Substitutions in a minibinder against a Streptomyces DUF192 protein

The starting design was a 91-residue minibinder, modeled with two helices, a strand and several loops resting against a DUF192 domain-containing protein from Streptomyces.

Target sequence: MGWRDGTGTLRVGDGEAGGPGAFPVEVPVEIAASYRTRARGLLGRDGIDGAMLLTPCGSVHTFRMRFAIDVAYLDRRLRVIAVVPGMRPGRLGLPRPRARHVLEAEAGALERWGVRPGVRLVVDAPVTG

Starting binder: MVLKLSDFENGKIEIGKGTKVTKEFIKELFKEYPDEKNEALKEAPEEVKKQFPEIKDPKQLKEGIKYYAILSVYALKKGYSGAIIRFDFLN

Predicted complex (target, then binder):
């Protein structure tokens, strides 16, 4: 049971207080869950609007990519374990044993959205079953 | 979270769909692709520090550099996309 290929919404910064100045960030997210979709990733593109969530996934590389990305490693509860900002094409993301998902976005986006270690993300997307 | 080269060499880590990484595998990989090894080693100090800013121990940094080089050459020569590297840490 889990997500399937498709699209959804990524929410960041739900603010514990929910106060007027703590608006959540909401951006489109593409879900790459099947083997074929995860293997392709962002290959062949010149950018991405929003983010791509690769699941299951322990790490990524950027060989043959055309643009730099931000990479976040997420545990099974979508808590950010680590962020690698500005990964250029032709690089390897070193794995994290606790990672179960990886989030990719254009370089600079994760910082703008407040995606940093310890933050728990929300992904609203179609699931299997 | 520190990845050790001994974890590879003791078969505690698999790459892809059940590829065990042993000393022999590493030796053959680097023997087959020495230029790629050298390029990966040039990149590795910056990448390890960027990806693991908490590493302060020079021995851990050296292990991370070797680890980066092994995985980079493997990923490049096996043609995997940015999402397909699955690392199974076998405790």
């Amino acid at each position: 049971m889990g997500w399937r290929d498709g699209t959804g919404t990524l929410r960041v910064g739900d603010g514990e207080a929910g106060g007027p100045g703590a608006f959540p960030v909401e951006v489109p997210v593409e879900i790459a869950a099947s083997y074929r979709t995860r293997a392709r990733g962002l290959l062949g593109r010149d950018g991405i609007d929003g983010a791509m969530l690769l699941t299951p996934c322990g790490s990524v590389h950027t060989f043959r990519m055309r643009f730099a990305i931000d990479v976040a490693y997420l545990d099974r509860r979508l808590r950010v374990i680590a962020v690698v900002p500005g990964m250029r094409p032709g690089r390897l993301g070193l794995p994290r044993p606790r990672a179960r998902h990886v989030l990719e976005a254009e370089a600079g986006a994760l910082e703008r959205w407040g995606v940093r270690p310890g933050v728990r993300l929300v992904v609203d997307a179609p699931v299997t079953g | 979270m520190v990845l050790k080269l001994s974890d590879f060499e003791n078969g505690k880590i698999e790459i892809g769909k059940g590829t065990k990484v042993t000393k022999e595998f590493i030796k053959e990989l680097f023997k087959e692709y020495p230029d790629e090894k050298n390029e990966a080693l040039k990149e590795a100090p910056e990448e390890v520090k960027k990806q693991f800013p908490e590493i302060k121990d020079p021995k851990q940094l050296k292990e991370g550099i070797k680890y980066y080089a092994i995985l980079s050459v493997y990923a490049l020569k096996k043609g995997y996309s940015g999402a397909i590297i699955r690392f199974d840490f076998l405790n």

Every structure here, and every verdict on binding, was computed rather than measured.

Much of the binder lay along the target loop from Arg91 to Pro97. From binder helix 3, Glu43 and Glu47 formed salt bridges with target Arg91, while Gln51 hydrogen-bonded to the loop's backbone. Helix 4 covered target Leu92, Leu94 and Pro95 and extended to His61 and Phe63, and binder Phe87 and Phe89 in strand 3 met the loop's prolines. Each candidate was built on, and compared with, the best design so far, called the template.

Glu43Lys, Gln51Ser and Ala75Gly in the binder were expected to lower affinity sharply. No reliable pose emerged. Lysine would put like charge beside target Arg91, serine may be too short for glutamine's hydrogen bonds, and glycine removes the helix 4 methyl that rested on target His61 and Phe63. Any of these could have been responsible.

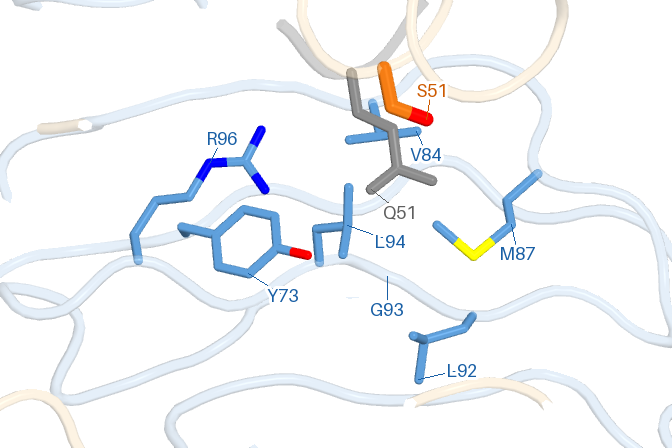
Gln51Ser overlaid on the earlier pose near target Leu92 and Leu94, with the old side chain gray, the new one orange and target residues blue. Only one of the repeated predictions is pictured each time, with dashes for its possible hydrogen bonds; a bond that most other predictions lack is treated as absent in the text.

Predicted binding after Glu43Leu, Val48Leu and Gly82Lys improved, and this candidate became the template. Leu43 gave up the salt bridge but still lay against target Arg91, and Leu48 in helix 3 packed against target Leu94, which valine had only grazed. Lys82, in a loop, found no consistent partner. The binder also shifted, losing contacts with target Tyr35, Gly86 and Arg96, so the gain is hard to assign.

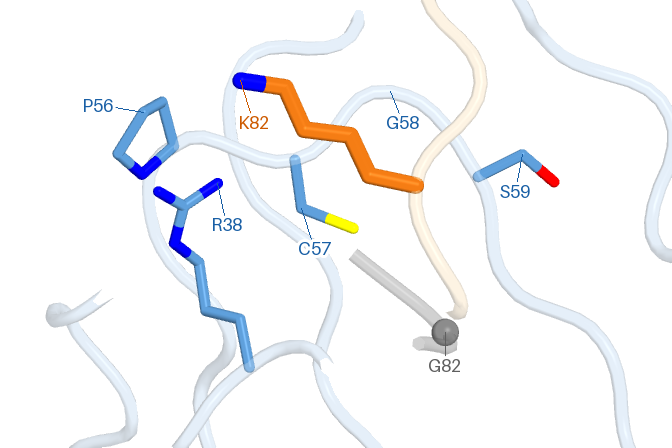
Gly82Lys near target Arg38 and Pro56 to Ser59, with the old binder overlaid on the new pose.

The form with Gly64Leu and Tyr67Ile was predicted to perform better than the template, and replaced it. Within helix 4, Leu64 gained contact with target Leu94, while Ile67 gave up most of tyrosine's packing against target Leu94 and Pro95. Replacing glycine may also have steadied the helix, though neither substitution was tested alone.

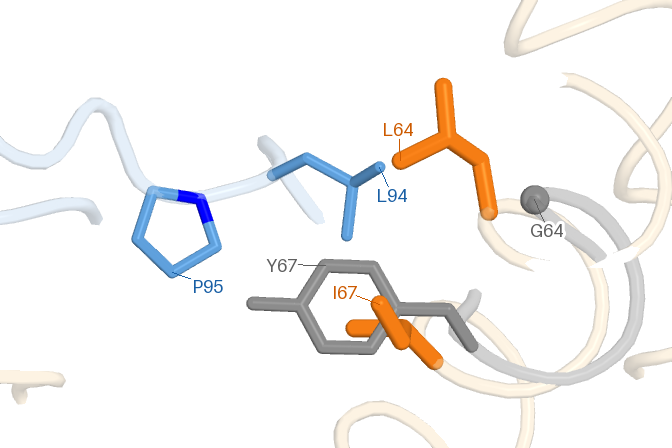
Tyr67Ile and Gly64Leu beside target Leu94 and Pro95.

The modeled complex suggested that Glu47Gln, Gln51Glu and Leu76Val loosened binding. Gln47 lost the salt bridge to target Arg91, and Val76 in helix 4 no longer reached target Phe63. Glu51 paired with target Arg96 but lost hydrogen bonds to that residue and Leu92. A carboxylate cannot donate hydrogen bonds as an amide does, which may matter beside exposed backbone.

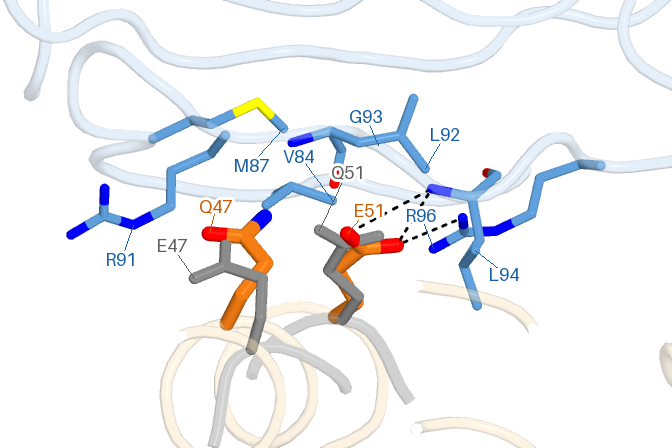
Gln51Glu and Glu47Gln with target Arg91, Leu92 and Arg96.

Ala83Lys and Ile84Met, where a binder loop enters strand 3, were expected to leave affinity about the same. Lys83 added a salt bridge to target Glu104 and a hydrogen bond to the His61 backbone, and Met84 met target Arg38 and Cys57, while binder Lys17 left target Tyr35. The extra contacts brought no clear benefit, and the template stayed.

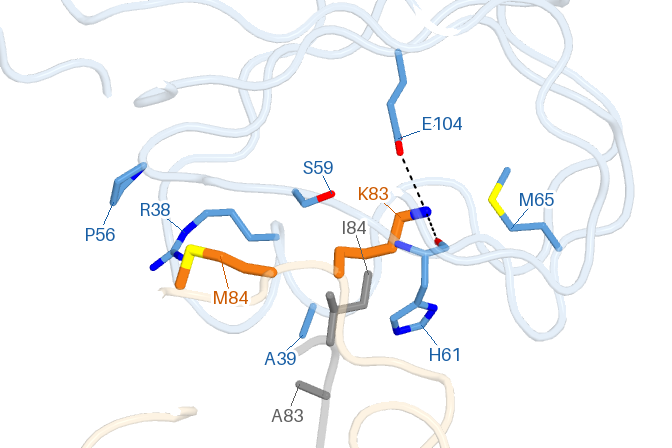
Ala83Lys and Ile84Met near target Arg38, His61 and Glu104, with the old binder overlaid on the new pose.

Computed binding after Lys17Trp and Gln51Leu deteriorated badly, and the binder could not be placed with confidence. Leucine cannot reproduce the side-chain hydrogen bonds from Gln51 to target Leu92 and Leu94. That is a plausible cause, although tryptophan might also fit poorly where the loop residue Lys17 had touched target Tyr35.

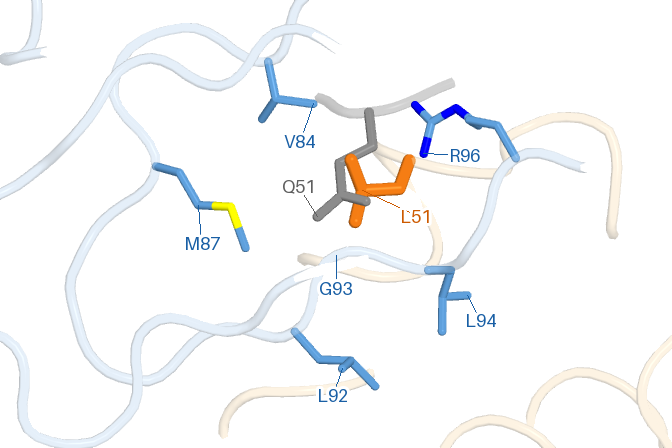
Gln51Leu among target Val84, Leu92, Leu94 and Arg96.

The Ser72Leu and Ala83Ser form was predicted to perform worse than the template. Leu72 in helix 4 packed against target Phe63, Arg91 and Leu92, where serine had made little contact, and Ser83 formed a main-chain hydrogen bond with target Ala39. However, binder Leu43 lost target Arg91, so the added bulk may have disturbed existing packing.

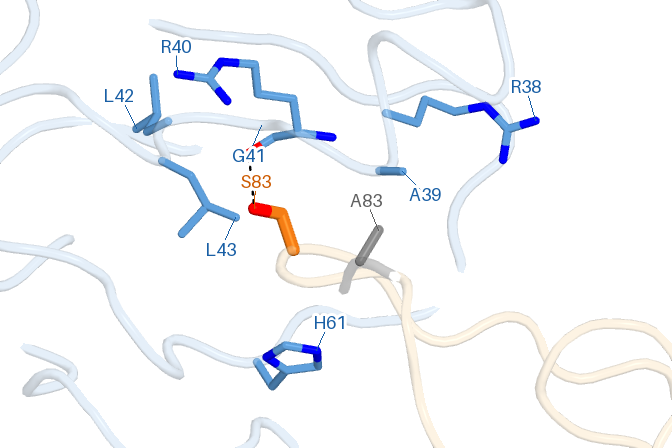
Ala83Ser near target Ala39 and His61, with the old binder overlaid on the new pose.

Modeling suggested that Gly16Pro, Ala75Gly and Tyr80Phe loosened binding greatly, leaving no trustworthy pose. Ala75 again lost its methyl, and the loop residue Tyr80, which had lain against target Phe63 and Arg64, lost its hydroxyl. Gly16 had no regular target partner, but proline could have distorted its loop.

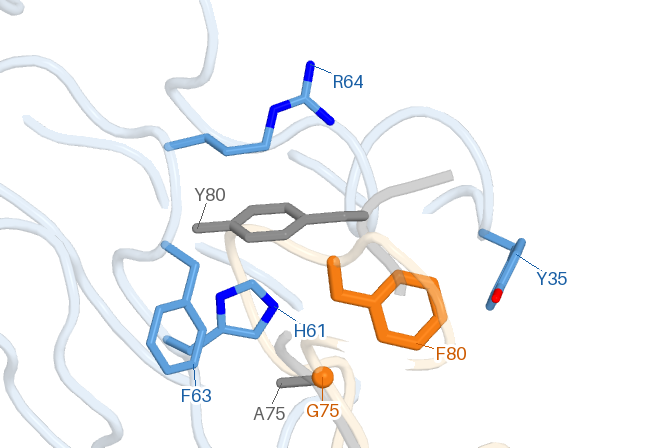
Tyr80Phe and Ala75Gly overlaid on the earlier pose by target His61, Phe63 and Arg64.

Tyr68Trp and Arg86Asp were expected to reduce affinity severely. In the template, Tyr68 of helix 4 packed against target Leu92 and Leu94 and hydrogen-bonded to the Leu92 backbone, a geometry tryptophan probably cannot match. Arg86 in strand 3 had only brushed target Pro56 and Gly58. No dependable complex was obtained, and the two effects could not be separated.

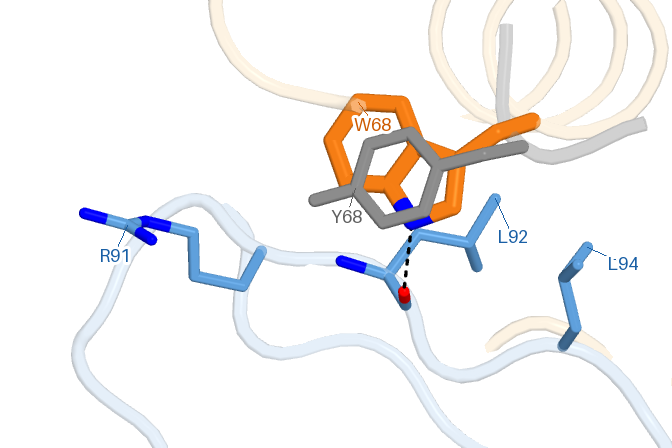
Tyr68Trp beside target Arg91, Leu92 and Leu94.

Predicted binding after Ile67Leu, Leu71Ile and Asp88Phe deteriorated. In helix 4, position 67 still skimmed target Leu94 and position 71 still covered target Leu92 and Pro95, while Phe88 in strand 3 scarcely reached target Pro97. Target His61 exchanged packing with binder Ala75 for a hydrogen bond with the Tyr80 backbone. These small changes do not clearly explain the decline.

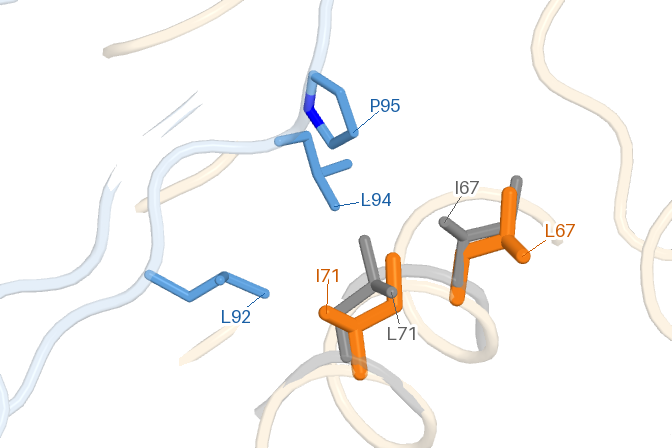
Leu71Ile and Ile67Leu with target Leu92, Leu94 and Pro95.

The form carrying Leu43Glu, Phe52Tyr and Arg86His was computed to perform worse than the template. Glu43 restored the salt bridge to target Arg91, Tyr52 in the loop after helix 3 kept phenylalanine's contacts with target Leu94 and Arg96, and His86 lost a marginal contact. Nothing here clearly accounts for the result, but regaining a salt bridge did not ensure improvement.

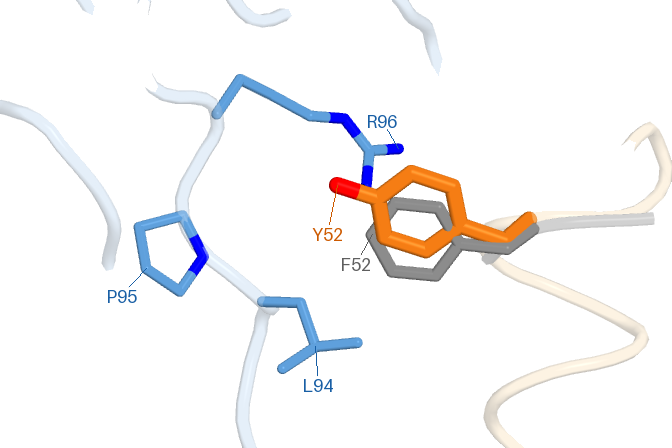
Phe52Tyr against target Leu94, Pro95 and Arg96.

The modeled complex suggested that Gln51Glu, Leu64Glu and Ile84Asn weakened binding drastically. Glu51 again paired with target Arg96 and lost the hydrogen bond to target Leu92. Glu64 put a charge where leucine had covered the nonpolar target Leu94, a likely additional cost, while Asn84 stayed peripheral. Binder contacts with target Pro97 and Tyr35 also fell away.

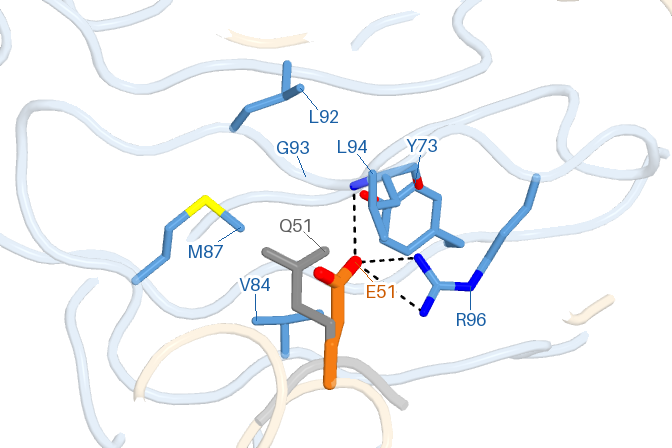
Gln51Glu among target Val84, Leu92, Leu94 and Arg96.

Ala75Trp and Ala83Glu were expected to lower affinity steeply. Trp75 kept target His61 but lost Phe63, and Glu83 hydrogen-bonded to target Tyr35 instead of resting on Ala39. The whole binder moved, suggesting that the space at position 75 may be too shallow for an indole.

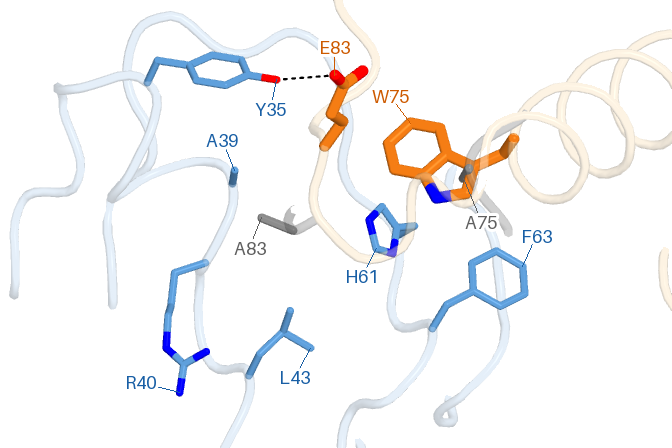
Ala75Trp and Ala83Glu with target Tyr35, Ala39, His61 and Phe63.

Modeled binding after Leu64Ile, Leu71Trp and Phe87Asn declined. Trp71 retained leucine's partners, target Leu92 and Pro95, but Ile64 hardly reached target Leu94. Binder Asn87 and Leu3 both lost contact with Pro95, so thinner nonpolar cover of the target loop is a reasonable explanation.

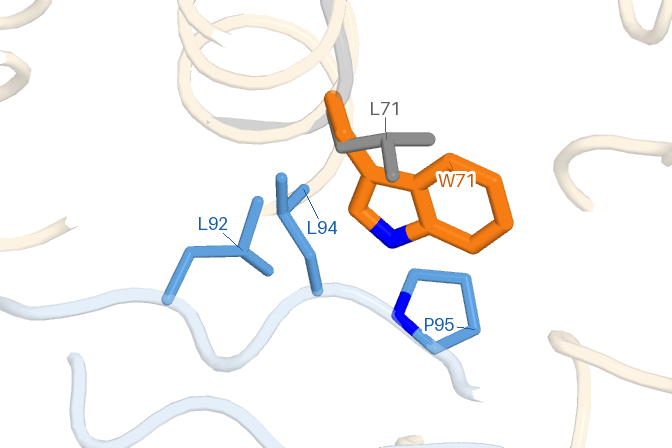
Leu71Trp beside target Leu92, Leu94 and Pro95.

The Leu43Lys and Gln51Asn form was predicted to perform far worse than the template, with no convincing pose. Asparagine keeps the amide but is one methylene shorter, perhaps too short to reach the backbone of target Leu92 and Leu94. Lys43 could also have been repelled by target Arg91.

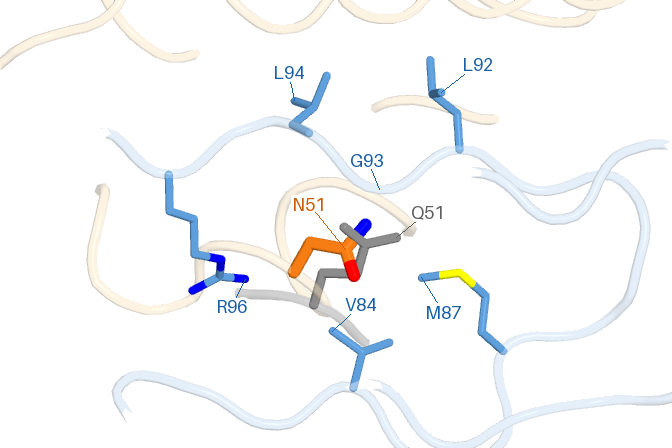
Gln51Asn near target Leu92, Gly93 and Leu94.

Modeling suggested that Glu47Pro, Leu64Phe and Asp88Glu loosened binding severely, and the binder's placement was uncertain. Proline removes the charge that paired with target Arg91 and probably disrupts helix 3, while phenylalanine might crowd target Leu94. Binder Asp88 had made no lasting contact.

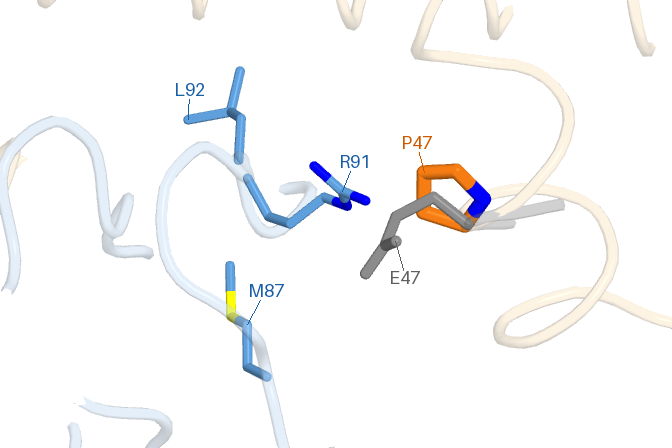
Glu47Pro beside target Met87, Arg91 and Leu92.

Glu47Tyr and Arg86Phe were expected to cut affinity sharply. No reliable complex was available to inspect, but tyrosine cannot replace the salt bridge to target Arg91. Since binder Arg86 had been peripheral, position 47 seems the likelier cause.

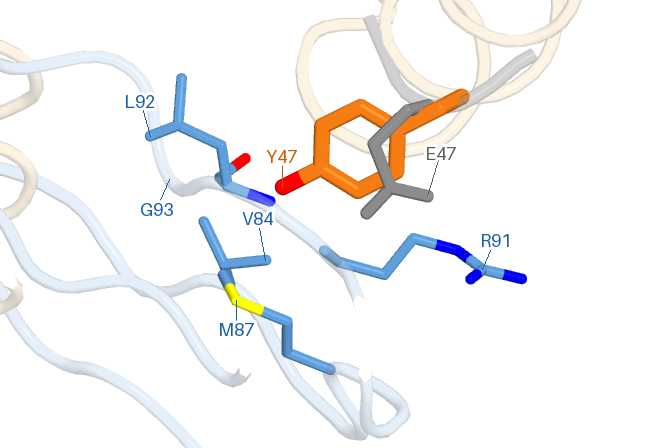
Glu47Tyr overlaid on the earlier pose near target Met87 and Arg91.

Predicted binding after Lys17Arg and Phe87His deteriorated greatly, again without a settled pose. Histidine is more polar than the phenyl ring that had covered target Pro95, and may suit that surface less. Arginine preserves the binder's charge near target Tyr35, though its different shape could have contributed.

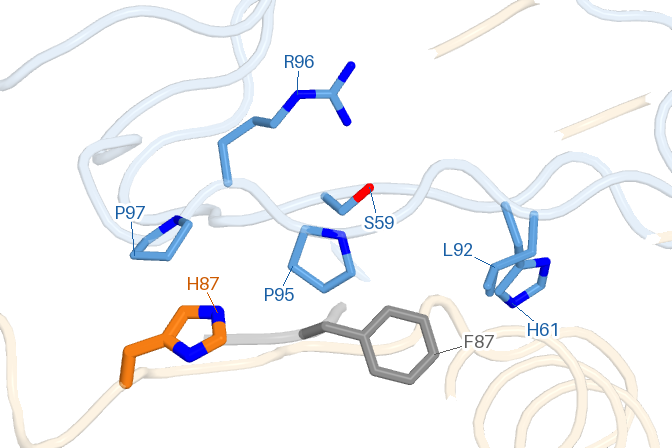
Phe87His overlaid on the earlier pose near target His61, Pro95 and Pro97.

The Leu48Val and Phe52Tyr form was predicted to perform better than the template, and was kept. Tyr52 still packed against target Leu94 and Arg96 and now hydrogen-bonded to the Pro95 backbone, while binder Lys82 gained target Gly41. Binder Val48 and Leu64 both drew back from Leu94. The new bond may have outweighed that loss, but the earlier Tyr52 candidate lacked it, so any benefit seems to depend on context.

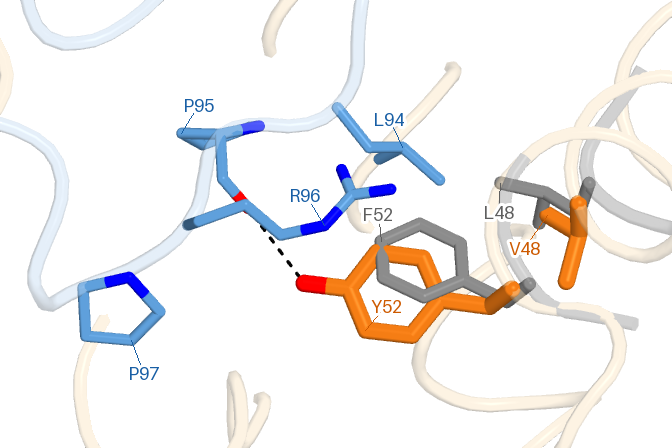
Phe52Tyr and Leu48Val along target Leu94 to Pro97.

That candidate was the best overall, with a confidently modeled interface and far better predicted binding than the start. It carried Glu43Leu, Phe52Tyr, Gly64Leu, Tyr67Ile and Gly82Lys, with position 48 back at valine.

Final binder: MVLKLSDFENGKIEIGKGTKVTKEFIKELFKEYPDEKNEALKLAPEEVKKQYPEIKDPKQLKELIKIYAILSVYALKKGYSKAIIRFDFLN

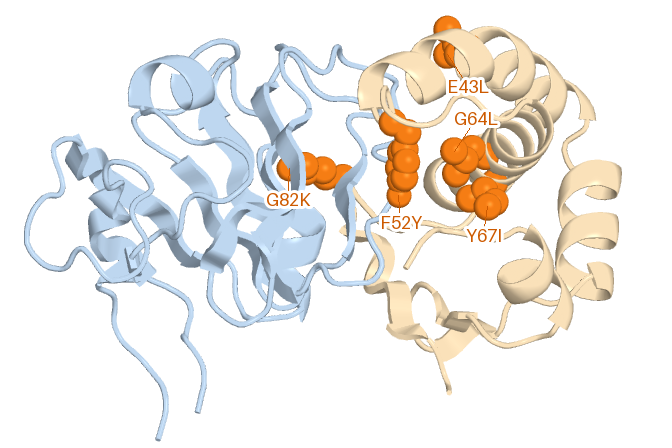
The final complex, with the target pale blue, the binder pale orange and side chains that differ from the start as orange spheres.

The predictions favor a binder that both hydrogen-bonds to the target's Arg91 to Pro97 loop and covers its nonpolar side chains. Binder Gln51, Tyr68 and Tyr52 supply the bonds to its backbone, and Glu47 supplies the countercharge for target Arg91, with leucine sufficient at 43. Binder Leu3, Leu71, Phe87 and Phe89 provide hydrophobic cover. At target His61 and Phe63, the preferred arrangement is a small alanine at binder position 75 beside leucine at 76. Binder Lys82 extends the final interface to target Ala39, Gly41, Met65 and Glu104.

Because substitutions came in groups, the warnings are inferences. The predictions disfavor shortening, charging or removing the amide side chain at 51, losing the acid at 47, lysine at 43, glycine or tryptophan at 75, tryptophan at 68, and polar residues at 87. Extra contacts or salt bridges elsewhere did not by themselves promise tighter predicted binding.